Side-chain swaps in a minibinder for a MarR family regulator

The starting design is a 68-residue minibinder with three helices, set against a largely helical surface of a DNA-binding MarR family transcriptional regulator from Lachnospiraceae. All structures and binding effects described here are computed predictions, not measurements.

Target sequence: MEPDLKSMVHDNRKISIQLECLTTKELGAQGFTTAQAYVLLYILEHPDGTFLTDIHQELGVSMASLSSILKRLKSAGYVRTEQCPGDDRRKLLFGTDKGENAWDFLQQAITRSCSQVFDGFSAPEISELDRMQKKMLFNLSKYAQNQQQEVL

Starting binder sequence: MPPIRKLTKEERRAALAEFFRARREAREAAKEVEASGDESEEGYLVKMEYYQYSSFLGLFLALWRAAS

Computed backbone of the complex, before any changes:
Amino acid sequence: MEPDLKSMVHDNRKISIQLECLTTKELGAQGFTTAQAYVLLYILEHPDGTFLTDIHQELGVSMASLSSILKRLKSAGYVRTEQCPGDDRRKLLFGTDKGENAWDFLQQAITRSCSQVFDGFSAPEISELDRMQKKMLFNLSKYAQNQQQEVL
Amino acid sequence: MPPIRKLTKEERRAALAEFFRARREAREAAKEVEASGDESEEGYLVKMEYYQYSSFLGLFLALWRAAS
């Protein structure tokens, strides 16, 4: 009995899309979009502050979207700004105490989303799946021109 | 489900730092592929690697690996 490789590739794409959808809904129940969570977590990773332009460059979020995201994060009390010493045009962005405390529910939302997908899997099974997916990615890098299709 | 180990704040910060560092490297590689016009398999894989870091799945894997 031959495995259906096209179905397996299609299923990988569906899994990724549906996991993102589930995670978006879990975050939405907490009042967050995925973009807002990413931006907040990036800011929290920089306890000494970061600039709007750094977030734009590092995360690839447009300046217009960032302005909207930051307005919401600031109004919700997760992020604050300080005037950059010696540069009136730039403001430093920091996480607040409320932002730091949001780690737990953001982590829980991510974990709940992924736990549903990996329900019934052991840690060795997850590691093996990861290894097998990495092997597929390596093979695609060697042969993608002969199999040209959008893998996603 | 039994808990994926709850990370300390220090562990979470370290996992995020590694995730964003790896994401930045993948993005820079993808930008070089785009700038050079490389449409080879290697260029495709580089861009796909960056795409993985653009989703919560990539972030989850970084946090989960730190917990395991």

On the binder's first helix, Leu16 and Phe20 rest against target Leu41, while arginines pair with acidic target side chains. On the second, Met48 touches target Leu137. Binder Phe56, in the following loop, nestles among target residues including Thr23, Tyr38 and Ile110, and Arg65 on the third helix forms a salt bridge with target Asp130. Each mutant carries its swaps in the binder and is compared with the best design so far.

What happens when E42K and M48F are made together in the second helix?

Prediction: The modelled interaction gets stronger, and both swaps are kept. The binder shifts, and Lys42 meets target Tyr143, where glutamate had no steady partner. Phe48 trades methionine's contact with target Leu137 for Met8, Val9, Asn12 and Met136, and adds a backbone hydrogen bond to Asn12. The ring plausibly fills this site better, though the pair shares the credit.

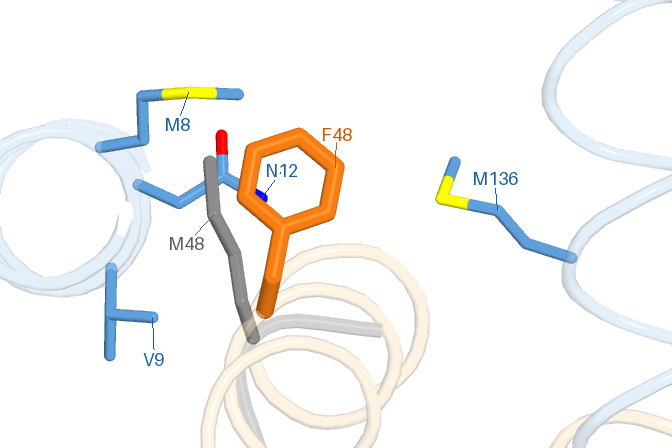
M48F beside target Met8, Val9, Asn12 and Met136, with the old side chain gray, the new one orange and target residues blue. These views use one predicted model apiece and draw its polar contacts as dashes; the discussion ignores those that don't recur across predictions.

How does R65L, in the third helix, affect binding?

Prediction: Predicted binding is reduced. Binder Arg65 lies against target Asp130 and Lys134, forming a salt bridge with the first despite the like charge of the second. Leucine keeps neither contact and the binder moves, suggesting that the charge pair outweighs the repulsion.

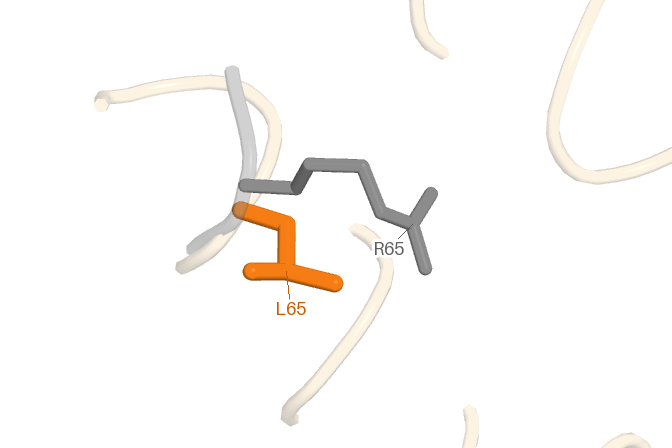
R65L, with no target residue near enough to draw.

What follows from pairing F48S with F56N?

Prediction: The mutant is less likely to bind, by the model. Ser48 loses the ring's contacts. Asn56 makes hydrogen bonds to target Glu20, Thr24 and Thr34 but gives up Leu27, Tyr38 and Ile110 as the binder shifts. Polar bonds apparently cannot make up for losing both aromatic rings.

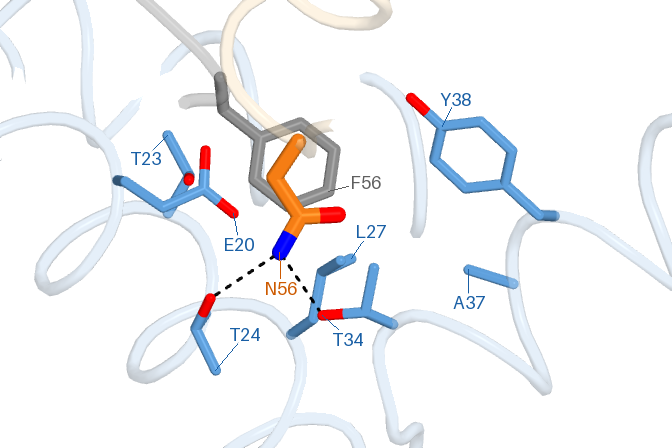
F56N among target Glu20, Thr23, Thr24, Leu27, Thr34 and Tyr38.

What does an aromatic side chain do in R65Y?

Prediction: The modelled interaction gets weaker. The binder repositions, and tyrosine finds no lasting partner in place of target Asp130 and Lys134. Like leucine, it lacks the positive charge that probably holds arginine there.

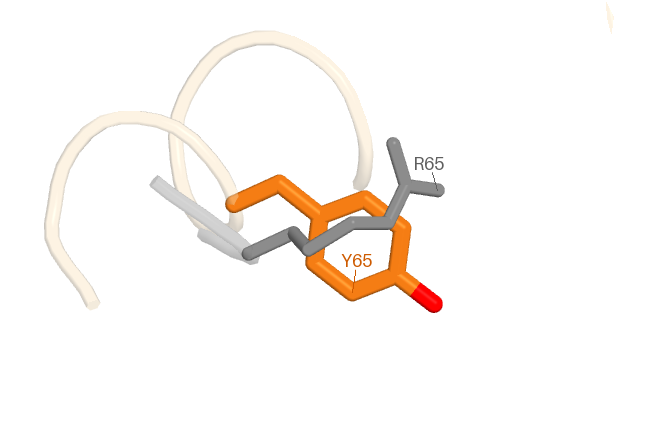
R65Y, with no target residue within drawing range.

How do V33D and S68L fare together?

Prediction: They reduce predicted binding. Binder Val33, on the first helix, touches target Tyr143, whereas aspartate does not, and the binder shifts. Terminal position 68 stays free of the target with either residue. The lost nonpolar contact is a plausible cause, but is not tested separately.

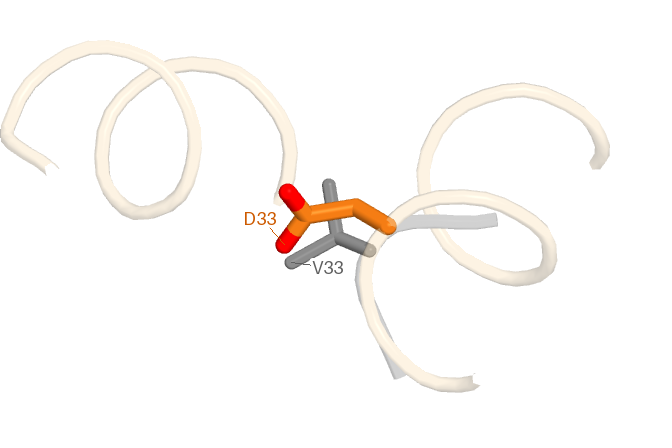
V33D, shown without target residues because none lies close enough.

What is the effect of A26R with E49R?

Prediction: By the model, binding becomes less likely. Binder Ala26, on the first helix, only grazes target Leu140, while Arg26 reaches Leu137. Arg49, on the second, touches target Leu140 as glutamate does. Positive charges may be poorly accommodated against these leucines, even with an added contact.

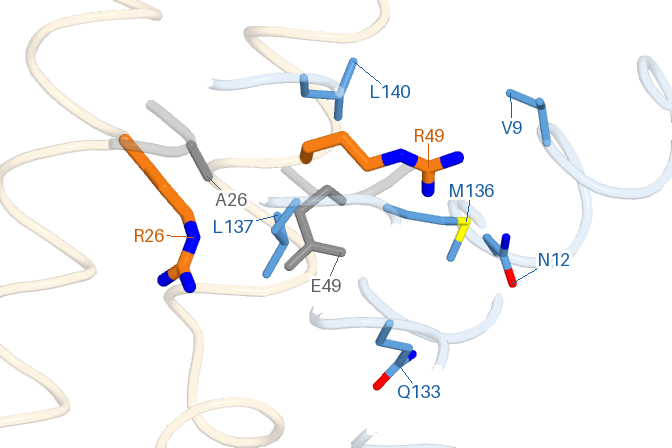
A26R and E49R near target Gln133, Met136, Leu137 and Leu140.

What does K9L do at the start of the first helix?

Prediction: Predicted binding falls. Lysine and leucine both just brush target Glu100. The binder shifts, and its Arg12 exchanges a salt bridge with Glu100 for a backbone hydrogen bond, but the contacts at position 9 do not explain the result.

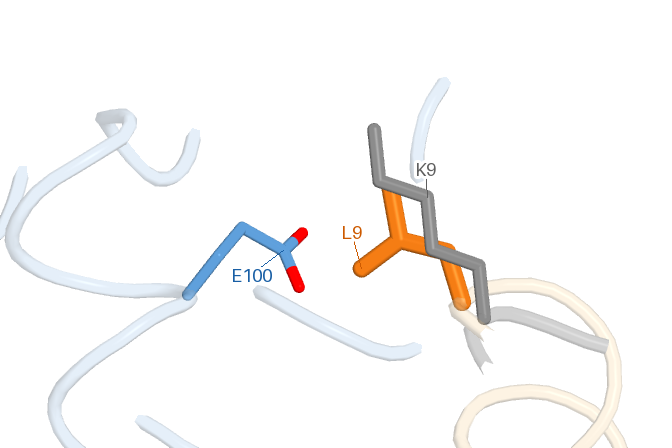
K9L next to target Glu100.

How does the model respond to F48L with R65L?

Prediction: The mutant is far less likely to bind, by the model, which cannot place it reliably on the target. The swaps remove the ring beside target Val9 and Met136 and the charge beside target Asp130. R65L alone costs less, so the smaller residue at 48 probably adds to the damage.

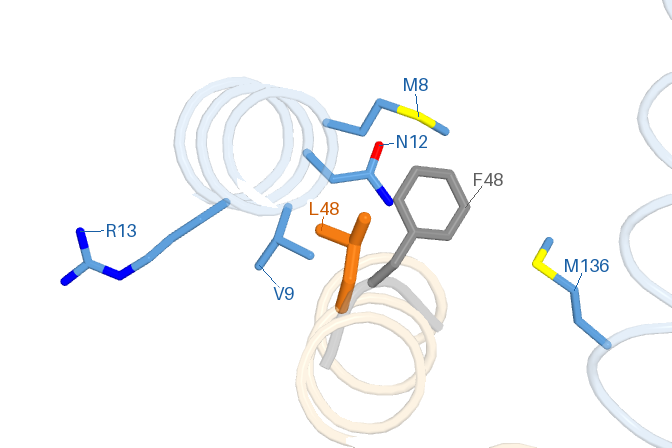
F48L overlaid on the earlier design's pose, with target Met8, Val9, Asn12, Arg13 and Met136.

What comes of K47L in the second helix?

Prediction: The modelled interaction gets much stronger, and this mutant becomes the best design so far. Both side chains touch target Val9, but leucine offers a branched hydrocarbon surface with no charge to bury, likely a better match. Binder Arg23, Tyr44 and Phe56 also gain contacts with target Tyr38, Leu5 and Ala37, respectively.

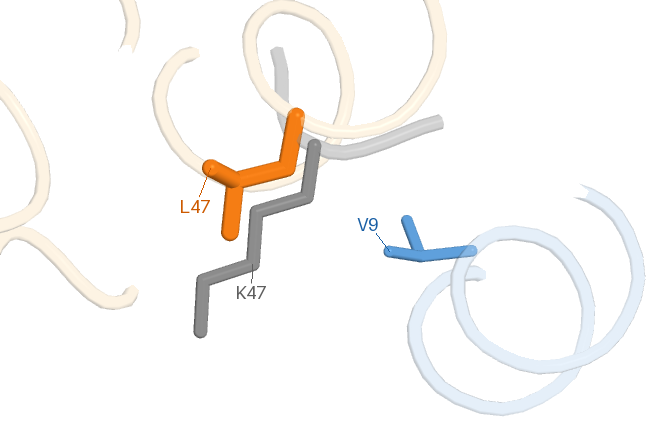
K47L against target Val9.

And what does L47S do at the same position?

Prediction: Predicted binding is sharply reduced. Serine hardly reaches target Val9, and neighbouring binder residues Tyr44 and Tyr51 lose their contacts with target Val9 and Asn12, respectively. Taken with lysine, this suggests that the position needs nonpolar bulk as well as freedom from charge.

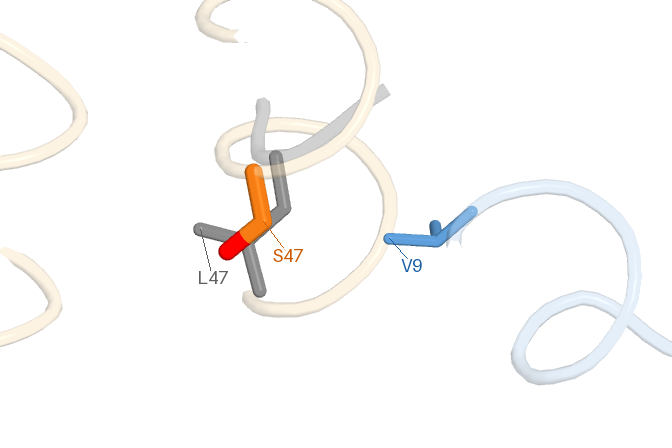
L47S beside target Val9.

How does the combination of K9D and Y51H compare?

Prediction: Predicted binding is essentially unchanged, and neither swap is adopted. Asp9 drops lysine's faint contact with target Glu100. On the second helix, His51 loses tyrosine's contact with target Val9, retains Asn12 and Arg13, and adds a backbone hydrogen bond to Ser16. The changes may be minor or may offset each other.

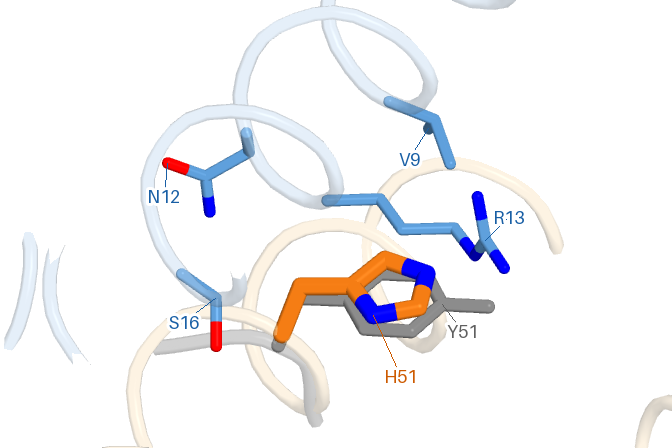
Y51H with target Val9, Asn12, Arg13 and Ser16.

What happens in the third helix with L61I and R65G?

Prediction: A much weaker modelled interaction results. Ile61 settles against target Phe118, Leu129 and Asp130, in a region leucine only skims. Gly65, however, loses the salt bridge to Asp130, and glycine tends to destabilize helices. That may outweigh the closer packing, although the swaps are not separated.

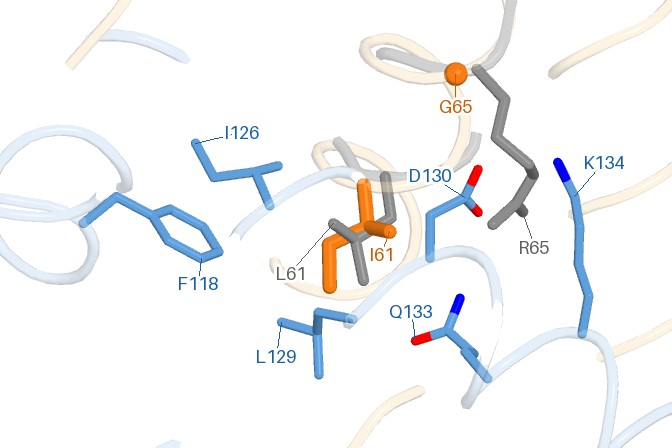
L61I and R65G near target Phe118, Leu129, Asp130 and Lys134.

What does the glutamate-to-glutamine swap E41Q do?

Prediction: It makes binding far less likely, by the model. Binder Glu41, early in the second helix, touches target Leu5, while glutamine meets target Tyr143 instead. Binder Phe56 also loses target Ala37 and Leu41. No salt bridge is seen for Glu41, and the contacts leave the size of the loss unexplained.

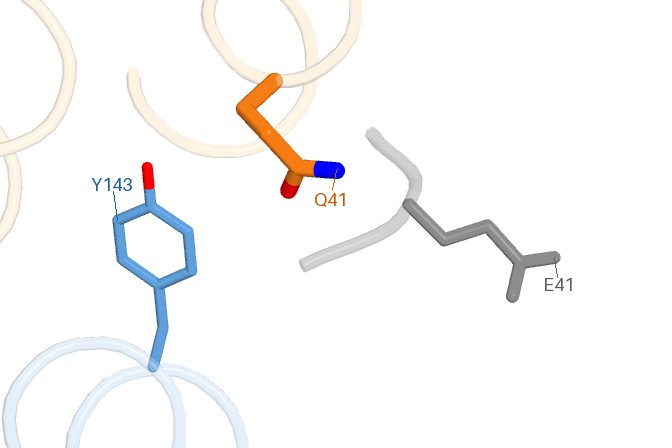
E41Q with target Tyr143.

How do F48M and L57V act together?

Prediction: Predicted binding drops steeply. Met48 touches target Leu140 instead of the ring's site around Val9 and Asn12. At the start of the third helix, Leu57 sits against target Leu19 and Phe118, which the shorter valine scarcely reaches. Either loss of packing could contribute.

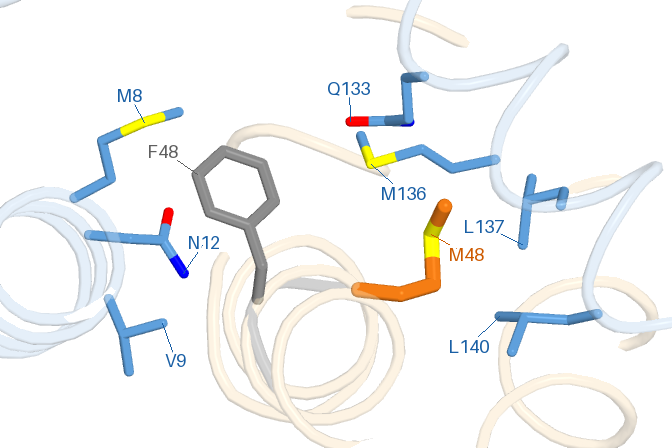
F48M among target Met8, Val9, Asn12, Met136 and Leu140.

What is the result of R23T in the first helix?

Prediction: The modelled interaction weakens. Binder Arg23 lies against target Tyr38, while threonine makes no stable contact. Arginine's reach and flat, charged tip probably suit the aromatic ring.

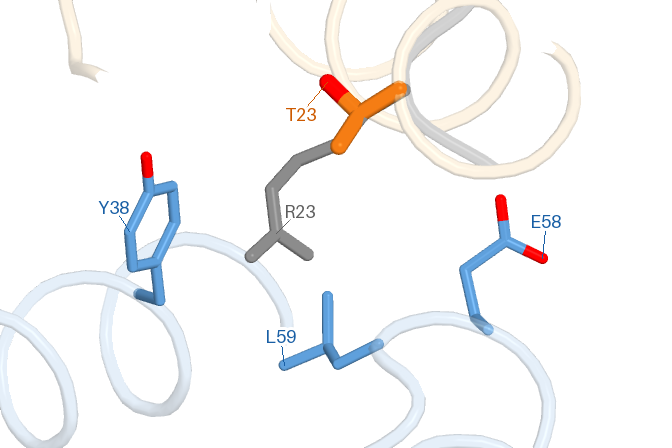
R23T near target Tyr38, Glu58 and Leu59.

What about aspartate at two positions, F20D and R65D?

Prediction: The model finds binding far less likely and gives no dependable arrangement of the complex. Binder Phe20 normally covers target Leu41, Tyr42 and Leu59, an unfavorable setting for a charge. Asp65 would face the like charge of target Asp130. Both swaps could be responsible.

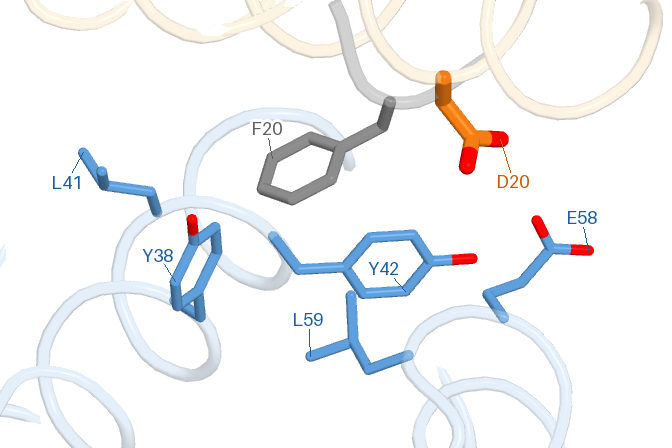
F20D superimposed on the earlier design's pose, with target Tyr38, Leu41, Tyr42 and Leu59.

What does F48M do on its own?

Prediction: Predicted binding is greatly reduced. The ring's contacts with target Met8, Val9, Asn12 and Met136 disappear, and methionine finds no steady replacement. Binder Arg23 and Phe56 lose contacts too. This isolates Phe48 as important, perhaps because its broad, rigid ring seats the whole second helix.

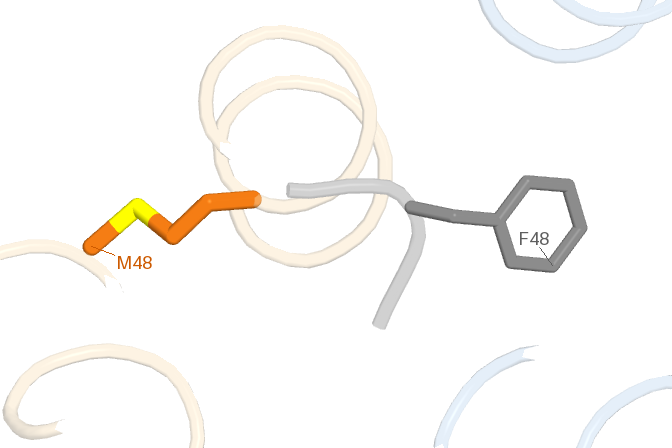
F48M, with no target residue close enough to show.

How does the binder fare with A26L and E49L?

Prediction: Predicted binding is improved, and both swaps are carried forward. Leu26 reaches target Leu137, where alanine has no steady contact. Leu49 keeps glutamate's contacts with target Met136, Leu137 and Leu140 without the charge. Since arginines here fared worse on an earlier design, nonpolar character probably matters more than contact alone, though neither leucine is tested singly.

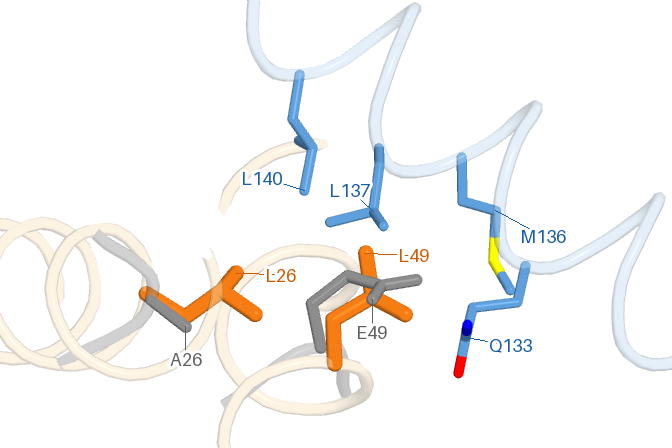
A26L and E49L beside target Gln133, Met136, Leu137 and Leu140.

This mutant is the best design overall. It carries A26L, E42K, K47L, M48F and E49L, and its modelled interaction is much stronger than that of the starting design, with a confidently predicted interface.

Final binder sequence: MPPIRKLTKEERRAALAEFFRARRELREAAKEVEASGDESEKGYLVLFLYYQYSSFLGLFLALWRAAS

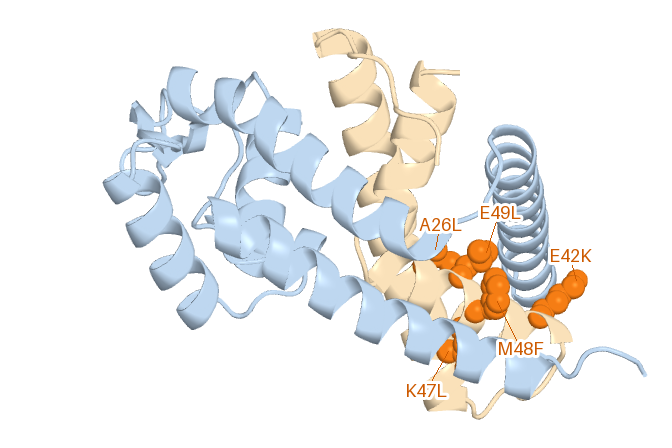
The whole final complex, with the target pale blue, the binder pale orange and side chains that differ from the start as orange spheres.

The predictions favor a binder that covers the target's nonpolar patches with well-fitted nonpolar side chains. The clearest cases are phenylalanine at binder position 48, against target Met8, Val9, Asn12 and Met136, and leucine at 47, against target Val9. Leucines at 26 and 49 are favored as a pair beside target Leu137. Binder Phe20, Phe56 and Leu57 also appear worth keeping, although each is changed only alongside another swap.

Some charged residues are favored too: binder Arg65 opposite target Asp130, Arg23 against target Tyr38, and Glu41 beside target Leu5. The predictions argue against shrinking the packed side chains, placing charges on the leucine-rich patches, or removing the positive charge at 65. An added contact or hydrogen bond does not by itself ensure stronger predicted binding.